# Side-chain replacements in a nanobody designed against eIF1

The target was eukaryotic translation initiation factor eIF1 from Neoptera.

Target sequence: MSIQNLNTFDPFADAIKGSDDDVQDGLVHIRIQQRNGRKTLTTVQGLSSEYDLKKIVRACKKEFACNGTVIEHPEYGEVLQLQGDQRENICQWLTKSGLAKPDQLKVHGF

Starting nanobody sequence, numbered sequentially along the chain: QVQLQESGGGLVQPGGSLRLSCAASGFTVSTNNMSWVRQAPGEGREWVSSIIAVIDQPYYADSVKGRFTIARDNVKNTLYLLMDSLKSDDTAVYYCARSKLGRGYGYSSWGQGTQVTVSS

The predicted pose of the binder on its target:
Amino acid sequence: MSIQNLNTFDPFADAIKGSDDDVQDGLVHIRIQQRNGRKTLTTVQGLSSEYDLKKIVRACKKEFACNGTVIEHPEYGEVLQLQGDQRENICQWLTKSGLAKPDQLKVHGF
Amino acid sequence: QVQLQESGGGLVQPGGSLRLSCAASGFTVSTNNMSWVRQAPGEGREWVSSIIAVIDQPYYADSVKGRFTIARDNVKNTLYLLMDSLKSDDTAVYYCARSKLGRGYGYSSWGQGTQVTVSS
Repeated sequence: MSIQNLNTFDPFADAIKGSDDDVQDGLVHIRIQQRNGRKTLTTVQGLSSEYDLKKIVRACKKEFACNGTVIEHPEYGEVLQLQGDQRENICQWLTKSGLAKPDQLKVHGF
Repeated sequence: QVQLQESGGGLVQPGGSLRLSCAASGFTVSTNNMSWVRQAPGEGREWVSSIIAVIDQPYYADSVKGRFTIARDNVKNTLYLLMDSLKSDDTAVYYCARSKLGRGYGYSSWGQGTQVTVSS
């Protein structure tokens, strides 16, 4: 049984109208792309168009100490590309940073 | 001790402006996602605005876009909501909050609120 505050205003209560709980966005797809040699790339597709991907890649490069860029995909639009296998890092970081909900993330491959 | 204290509310005529302040202690505003949420009389709570710390990017509910501005002062450790072109529909208690997620889901700390009344 969870502890509840029974006052008329409970700051831990569920949905706030218009918050991220209220918005249904599409999936954020996280993939790796392996190439000859030892370099691997991680791509992130489907982040909300509200977000400035250039700022996101800058933050990721700093946090993961990796190279990264935004690429334009003919079908998917802007896609974040990070050097290395960053699947675990980017899932944790997107969730912690509030840029995606956990149930939006789909990680492809292992 | 995490604490948030709102101020700057008051009575204003339609078309007027107000600046709300939220003084924070126990954590750093610049490294945390911060939100403004309001509650009008007899209604549920409504998200107004957020700023995502890692990209320093503000977000607004459609109902306030173009009229409200969220801002931070890292020296004073204070969050602001600059409200312009106020309408009667903006009458509410305004709360600032530290949030874990994007537009303010997963609120971890709340202030006590400041009343904004827009009336002719």

All structures and binding outcomes described here were computed predictions, not measurements.

## CDR3 beside the target's G98 loop

Binding was evaluated for L101→Y in CDR3, and the replacement was predicted to help. The leucine had only grazed target T95 and G98, whereas the tyrosine lay against target G98, A100 and K101. Its broad ring probably covered this loop more fully than leucine could. Elsewhere, binder E46 gained contact with target K17, and binder I52 with target Y51. This candidate became the running best, and Y101 was carried forward.

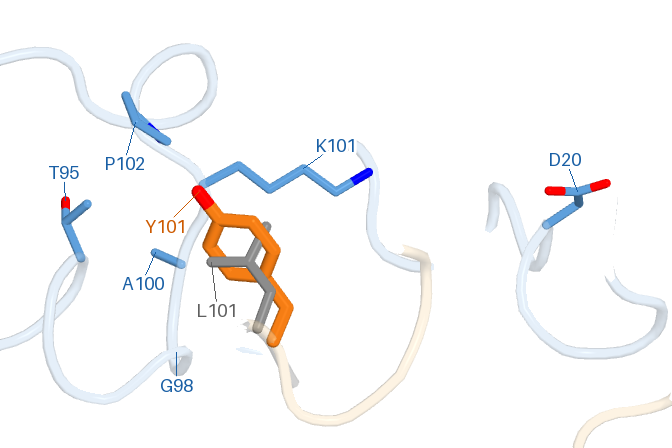
L101→Y is shown with the old side chain in gray, the new one in orange and target residues, including T95, G98, A100 and K101, in blue. Here and below, any dashes link polar atoms that lie close in one sampled model; a bond that most other predictions lack is treated as absent in the text.

## CDR1 and CDR2 against the target helices

Predicted binding with V54→Q in CDR2 worsened. The valine had rested against W93 and S97 on a target helix, while the glutamine touched only S97. The longer, more flexible side chain seemed to fit poorly beside the tryptophan ring, and V54 was retained.

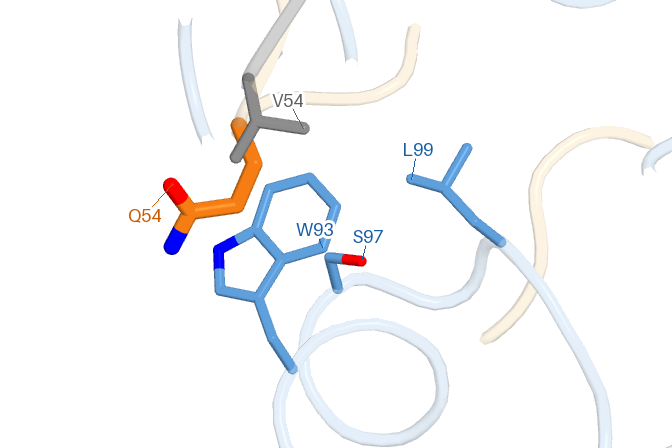
V54→Q is shown with target W93, S97 and L99.

In the I55→E variant, modelled recognition of the target was far poorer. This CDR2 isoleucine had packed against the helical target residues K55 and I56, but with glutamate the nanobody could not be placed reliably on the target. Although a nearby lysine might seem to invite an acid, the site more likely needed a nonpolar partner for target I56 and the hydrocarbon stem of K55. The replacement was dropped.

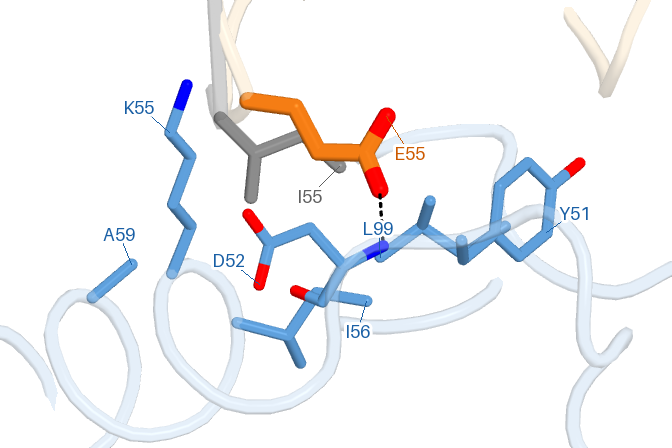
I55→E is shown with nearby target residues, including K55, I56 and A59.

In the V54→S variant, predicted recognition was about equal to that of the running best. Serine kept the valine's contact with target W93 and formed a hydrogen bond to target S97. Binder D56 also gained a backbone hydrogen bond to target K55, and binder R103 a salt bridge with target D20. Taken with the glutamine result, this suggested that compactness mattered more than hydrophobicity at position 54. With no clear advantage for serine, valine stayed.

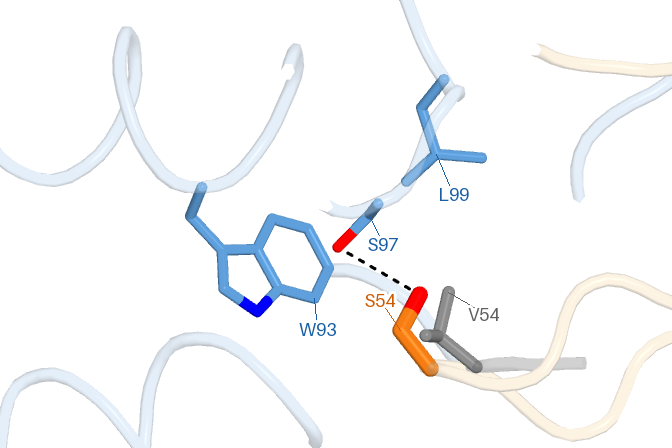
V54→S is shown beside target W93, S97 and L99.

Binding was evaluated for N33→Q in CDR1, which hurt the predicted interaction severely. The asparagine had formed a hydrogen bond to the backbone of target S97, and the glutamine candidate gave no dependable binding arrangement. Glutamine carries the same amide on a chain one carbon longer, so the result pointed to a strict requirement for reach. N33 was kept.

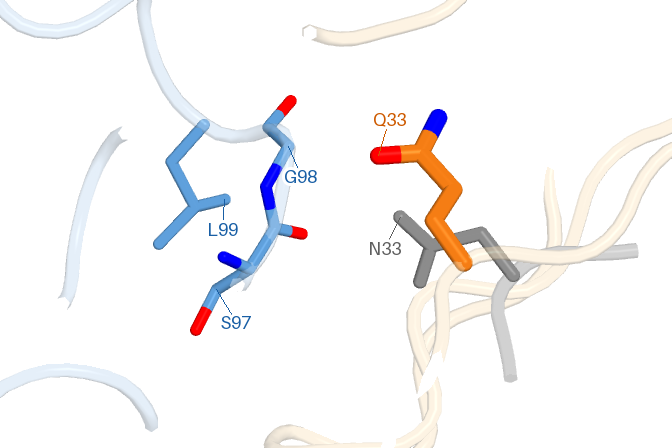
N33→Q is shown with target S97, G98 and L99.

## Around the target's I16 and E50 loops

Computed binding with R103→G in CDR3 worsened. In the running best, the arginine formed a salt bridge with target E50, whereas glycine made no persistent contact. The nanobody also shifted, and its Y107 and W110 lost their packing against target I16. The charge pair may have helped hold the binder's orientation, although the added flexibility of glycine could also have contributed. The running best was unchanged.

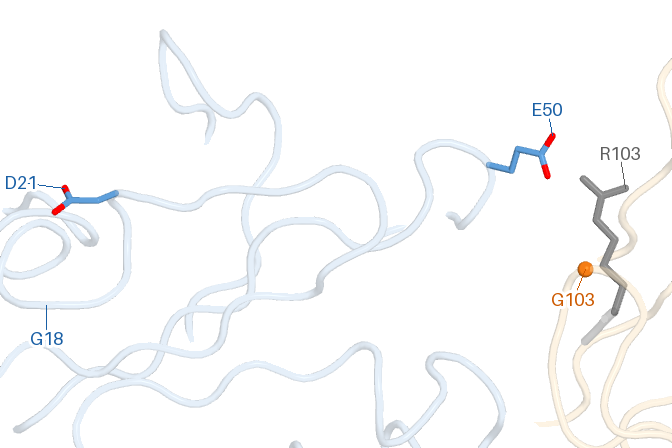
R103→G is shown with target G18, D21 and E50.

In the Y107→F variant, recognition of the target was predicted to remain intact. Both rings at this CDR3 position lay against target I16, which suggested that the contact relied on nonpolar surface and had little need of the hydroxyl. The replacement was not carried forward.

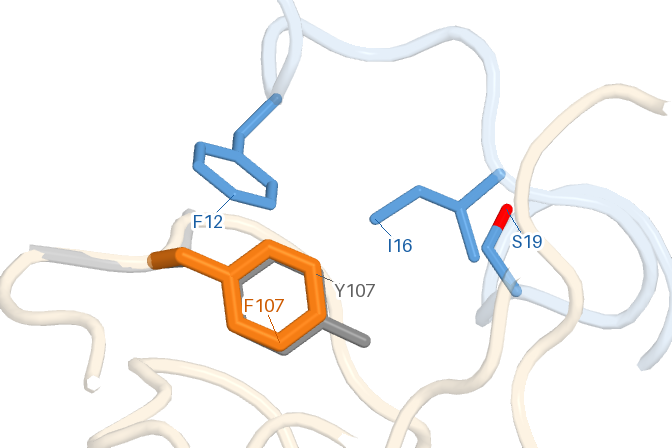
Y107→F is shown with target F12, I16 and S19.

In the R103→Q variant, modelled recognition was poorer than in the running best. Glutamine still reached target E50, but through a hydrogen bond instead of a salt bridge. The nanobody shifted again: framework residues R45 and W47 lost their backbone hydrogen bonds with target K17, and binder E46 lost its contact with the same residue. A neutral polar group apparently could not stand in for the charge and length of arginine, which was retained.

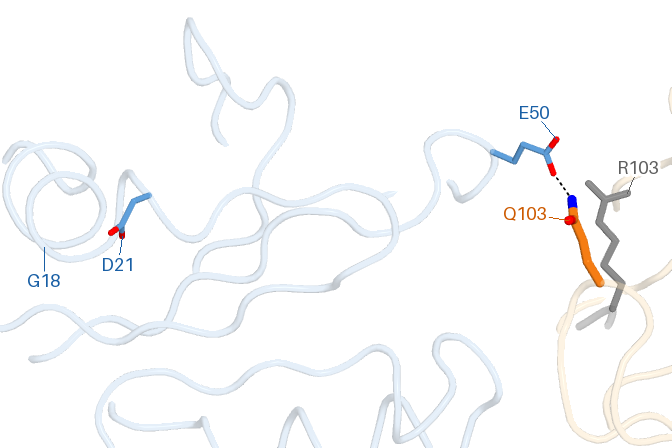
R103→Q is shown near target G18, D21 and E50.

Binding was evaluated for Y59→W in CDR2, which neither helped nor hurt in the prediction. The tyrosine had made only light contact with target E50 and Y51, and the larger indole settled against both. The fuller packing brought no evident benefit, so Y59 remained.

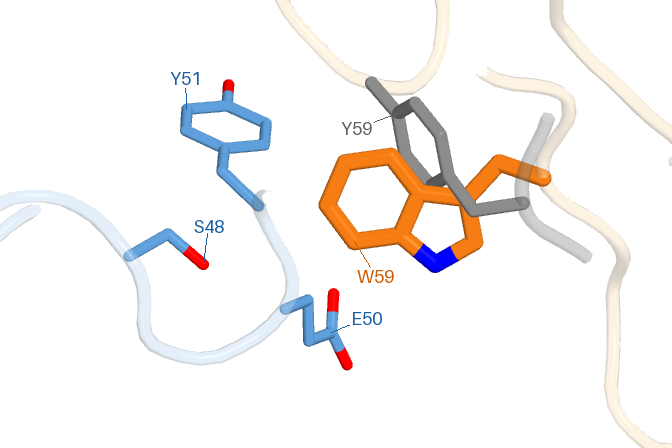
Y59→W is shown with target S48, E50 and Y51.

Predicted binding with G106→S in CDR3 held. Neither residue made lasting contact with the target, and the loop appeared to have room for a small side chain here. The running best kept its glycine.

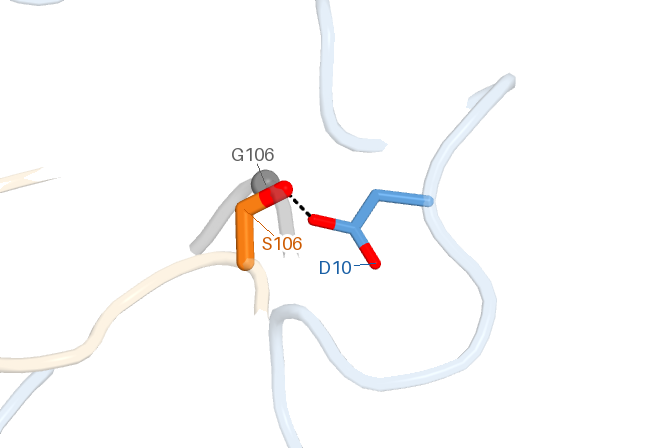
G106→S is shown with target D10.

## CDR1, CDR2 and the base of CDR3

In the I55→V variant, computed recognition of the target was poorer. Valine touched the same target residues as isoleucine, K55 and I56, so the contact partners alone did not explain the decline. Being one carbon smaller, it may have filled the space against the helix less completely. That reading agreed with the glutamate result, in that both replacements reduced nonpolar surface. I55 was kept.

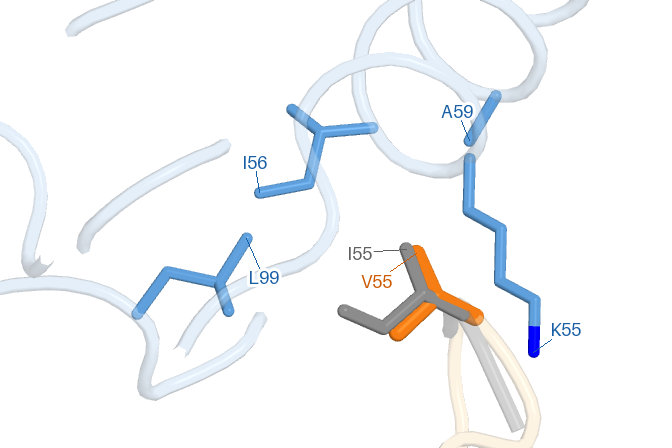
I55→V is shown with target K55, I56, A59 and L99.

In the S108→V variant, predicted recognition roughly matched that of the running best. Neither side chain at this CDR3 position engaged the target consistently. Binder V54 picked up a contact with target L99 without a clear effect on the outcome, and the replacement was set aside.

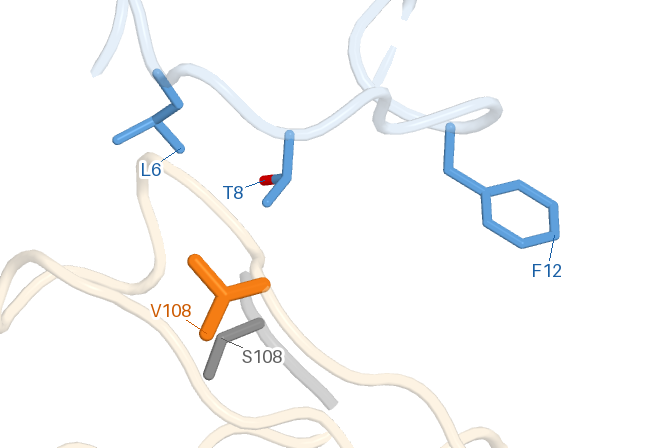
S108→V is shown with target L6, T8 and F12.

Binding was evaluated for I52→W in CDR2, and the replacement was predicted to hurt. Tryptophan lay against target Y51 and L99, as isoleucine had, and binder R103 gained a salt bridge with target D20. These contacts gave no clear reason for the loss, though the rigid indole may have been too bulky for the space. Isoleucine stayed.

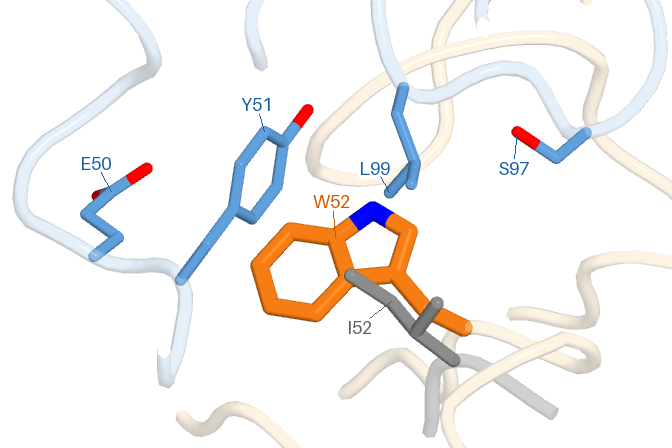
I52→W is shown with target E50, Y51, S97 and L99.

Modelled binding with Y107→L held. Leucine preserved the contact with target I16 and also reached target F12. In the binder framework, V37 gained contact with target F12, and R45 both touched target P11 and hydrogen-bonded to its backbone. In exchange, binder E46 parted from target K17 and binder W110 from target I16. The gains and losses may have balanced, and position 107 appeared to accept aliphatic as well as aromatic surface. Y107 was retained.

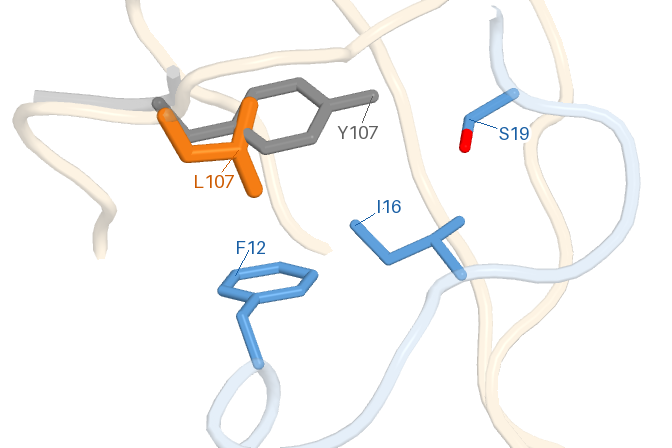
Y107→L is shown beside target F12, I16 and S19.

In the Q57→Y variant, predicted recognition of the target was poorer. This CDR2 glutamine had hydrogen-bonded to the backbone of target E50 and D52 while resting against Y51 between them. Tyrosine bonded to and packed against E50 but lost D52 and Y51. An amide, with separate donor and acceptor atoms, probably spanned this stretch of backbone better than a hydroxyl on a rigid ring. Q57 remained.

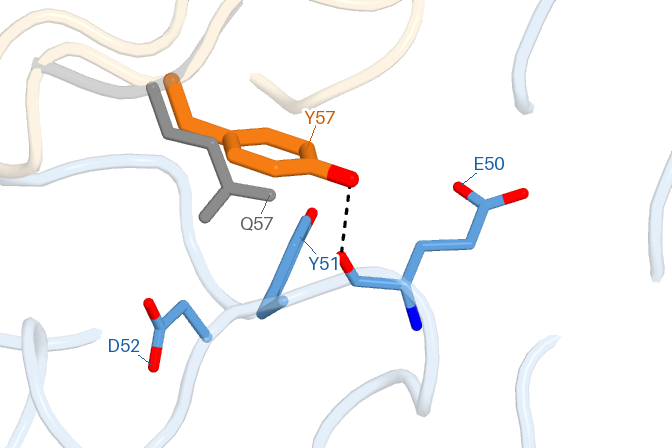
Q57→Y is shown with target E50, Y51 and D52.

In the N33→S variant, computed recognition was far poorer than in the running best. The replacement removed the amide that had bonded to the backbone of target S97, and no reliable complex emerged. Since the shorter serine and the longer glutamine both fared badly, the position seemed to need the particular geometry of asparagine, which was kept.

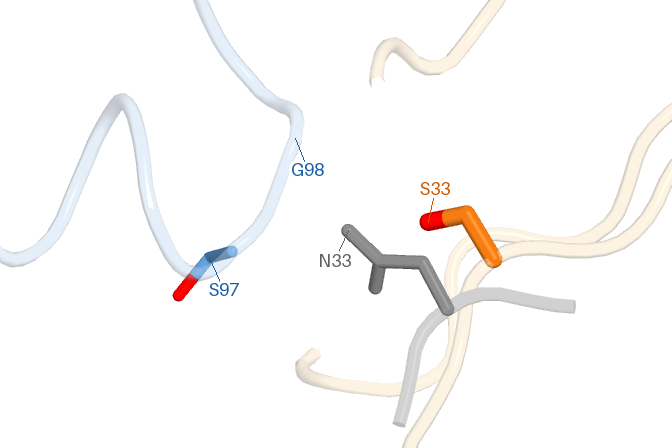
N33→S is shown with target S97 and G98.

## The middle of CDR3 and the acidic target loops

Binding was evaluated for G102→R in CDR3, which greatly helped the predicted interaction. The glycine had formed a backbone-to-backbone hydrogen bond with target G98. Arginine instead reached another target loop, where it made a salt bridge with E50, hydrogen-bonded to S48 and Y51, and lay along E50 and Y51. Its long stem and positively charged tip plausibly suited a patch that combined an acid, hydroxyl groups and an aromatic ring.

Other contacts changed as well. Binder Y59 gained a hydrogen bond to the backbone of target E50, and binder K100 bonded to the backbone of target T95 and K96. Binder I52 lost contact with target Y51 and L99, as did binder Y101 with target A100. The candidate became the running best, carrying Y101 and R102.

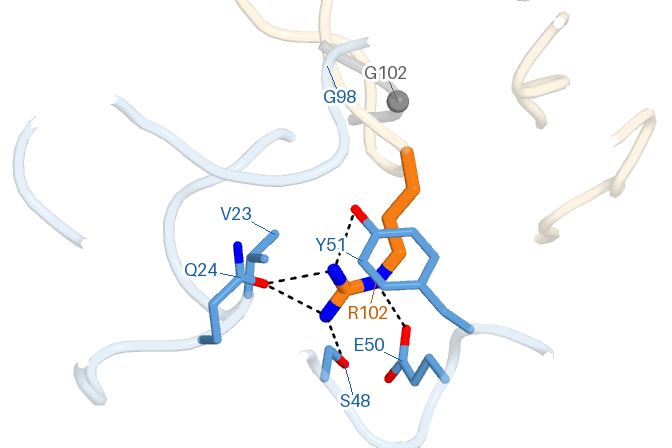
G102→R is shown with surrounding target residues, including S48, E50, Y51 and G98.

Predicted binding with Y105→G in CDR3 improved. The tyrosine had rested against target D20 and K101 and made a backbone hydrogen bond to target S19. Glycine kept only that bond. Binder Y101 gained contact with target D20, while binder Y107 stopped packing against target S19. Removing the ring may have relieved crowding and let Y101 settle against D20, although the contacts did not establish this. G105 was carried forward.

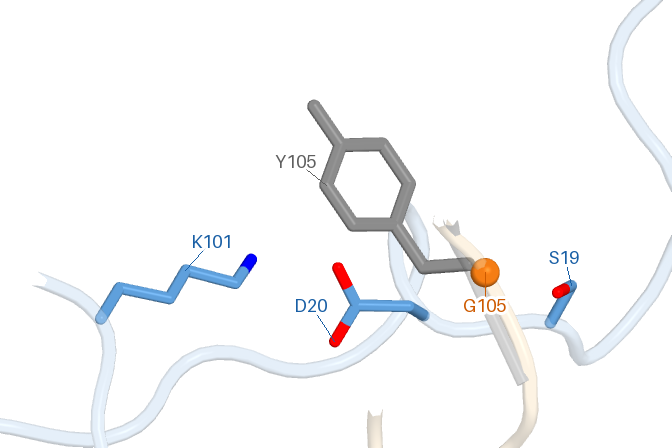
Y105→G is shown with target S19, D20 and K101.

## The complete interface

The best design overall combined L101→Y, G102→R and Y105→G. It was predicted to bind far better than the starting nanobody, and its interface was modelled with confidence.

Final sequence: QVQLQESGGGLVQPGGSLRLSCAASGFTVSTNNMSWVRQAPGEGREWVSSIIAVIDQPYYADSVKGRFTIARDNVKNTLYLLMDSLKSDDTAVYYCARSKYRRGGGYSSWGQGTQVTVSS

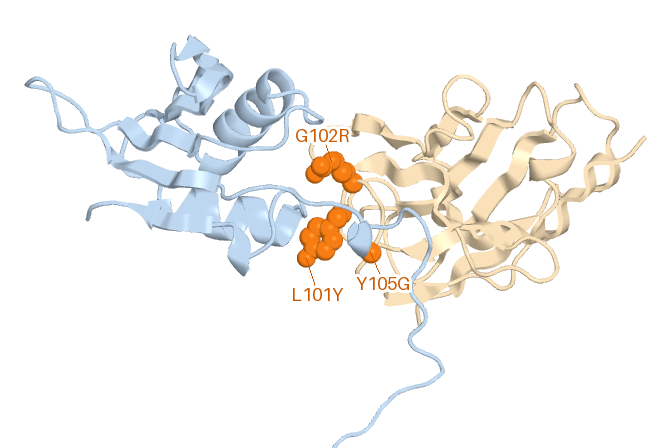
The final complex is shown with the target in pale blue, the binder in pale orange and the side chains that differ from the start as orange spheres.

Against the target helices and the adjoining loop, the predictions favored closely fitted binder side chains. These were asparagine at 33 for the backbone of target S97, a compact valine or serine at 54 beside target W93, isoleucine at 55 against target K55 and I56, and glutamine at 57 for the backbone of target E50 and D52. Target I16 was covered by binder V37, R45, Y107 and W110, with phenylalanine or leucine also tolerated at 107. The backbones of binder R45 and W47 paired with that of target K17, though these framework positions were never varied.

In CDR3, the predictions favored tyrosine at 101 against target D20, G98 and K101, arginines at 102 and 103 near the acidic loops, and glycine at 105. In the final design, binder R102 formed salt bridges with target D25 and E50. Binder R103 by then made backbone hydrogen bonds with target S19 and D20 and touched V23, and the need for its charge had been tested only before R102 was present.

The predictions weighed most heavily against a longer or shorter side chain at binder position 33 and an acid at 55. They also disfavored valine at 55, glutamine at 54, large rings at 52 or 57, and neutral replacements at 103. Extra bulk at 59, 106 or 108 brought no predicted gain.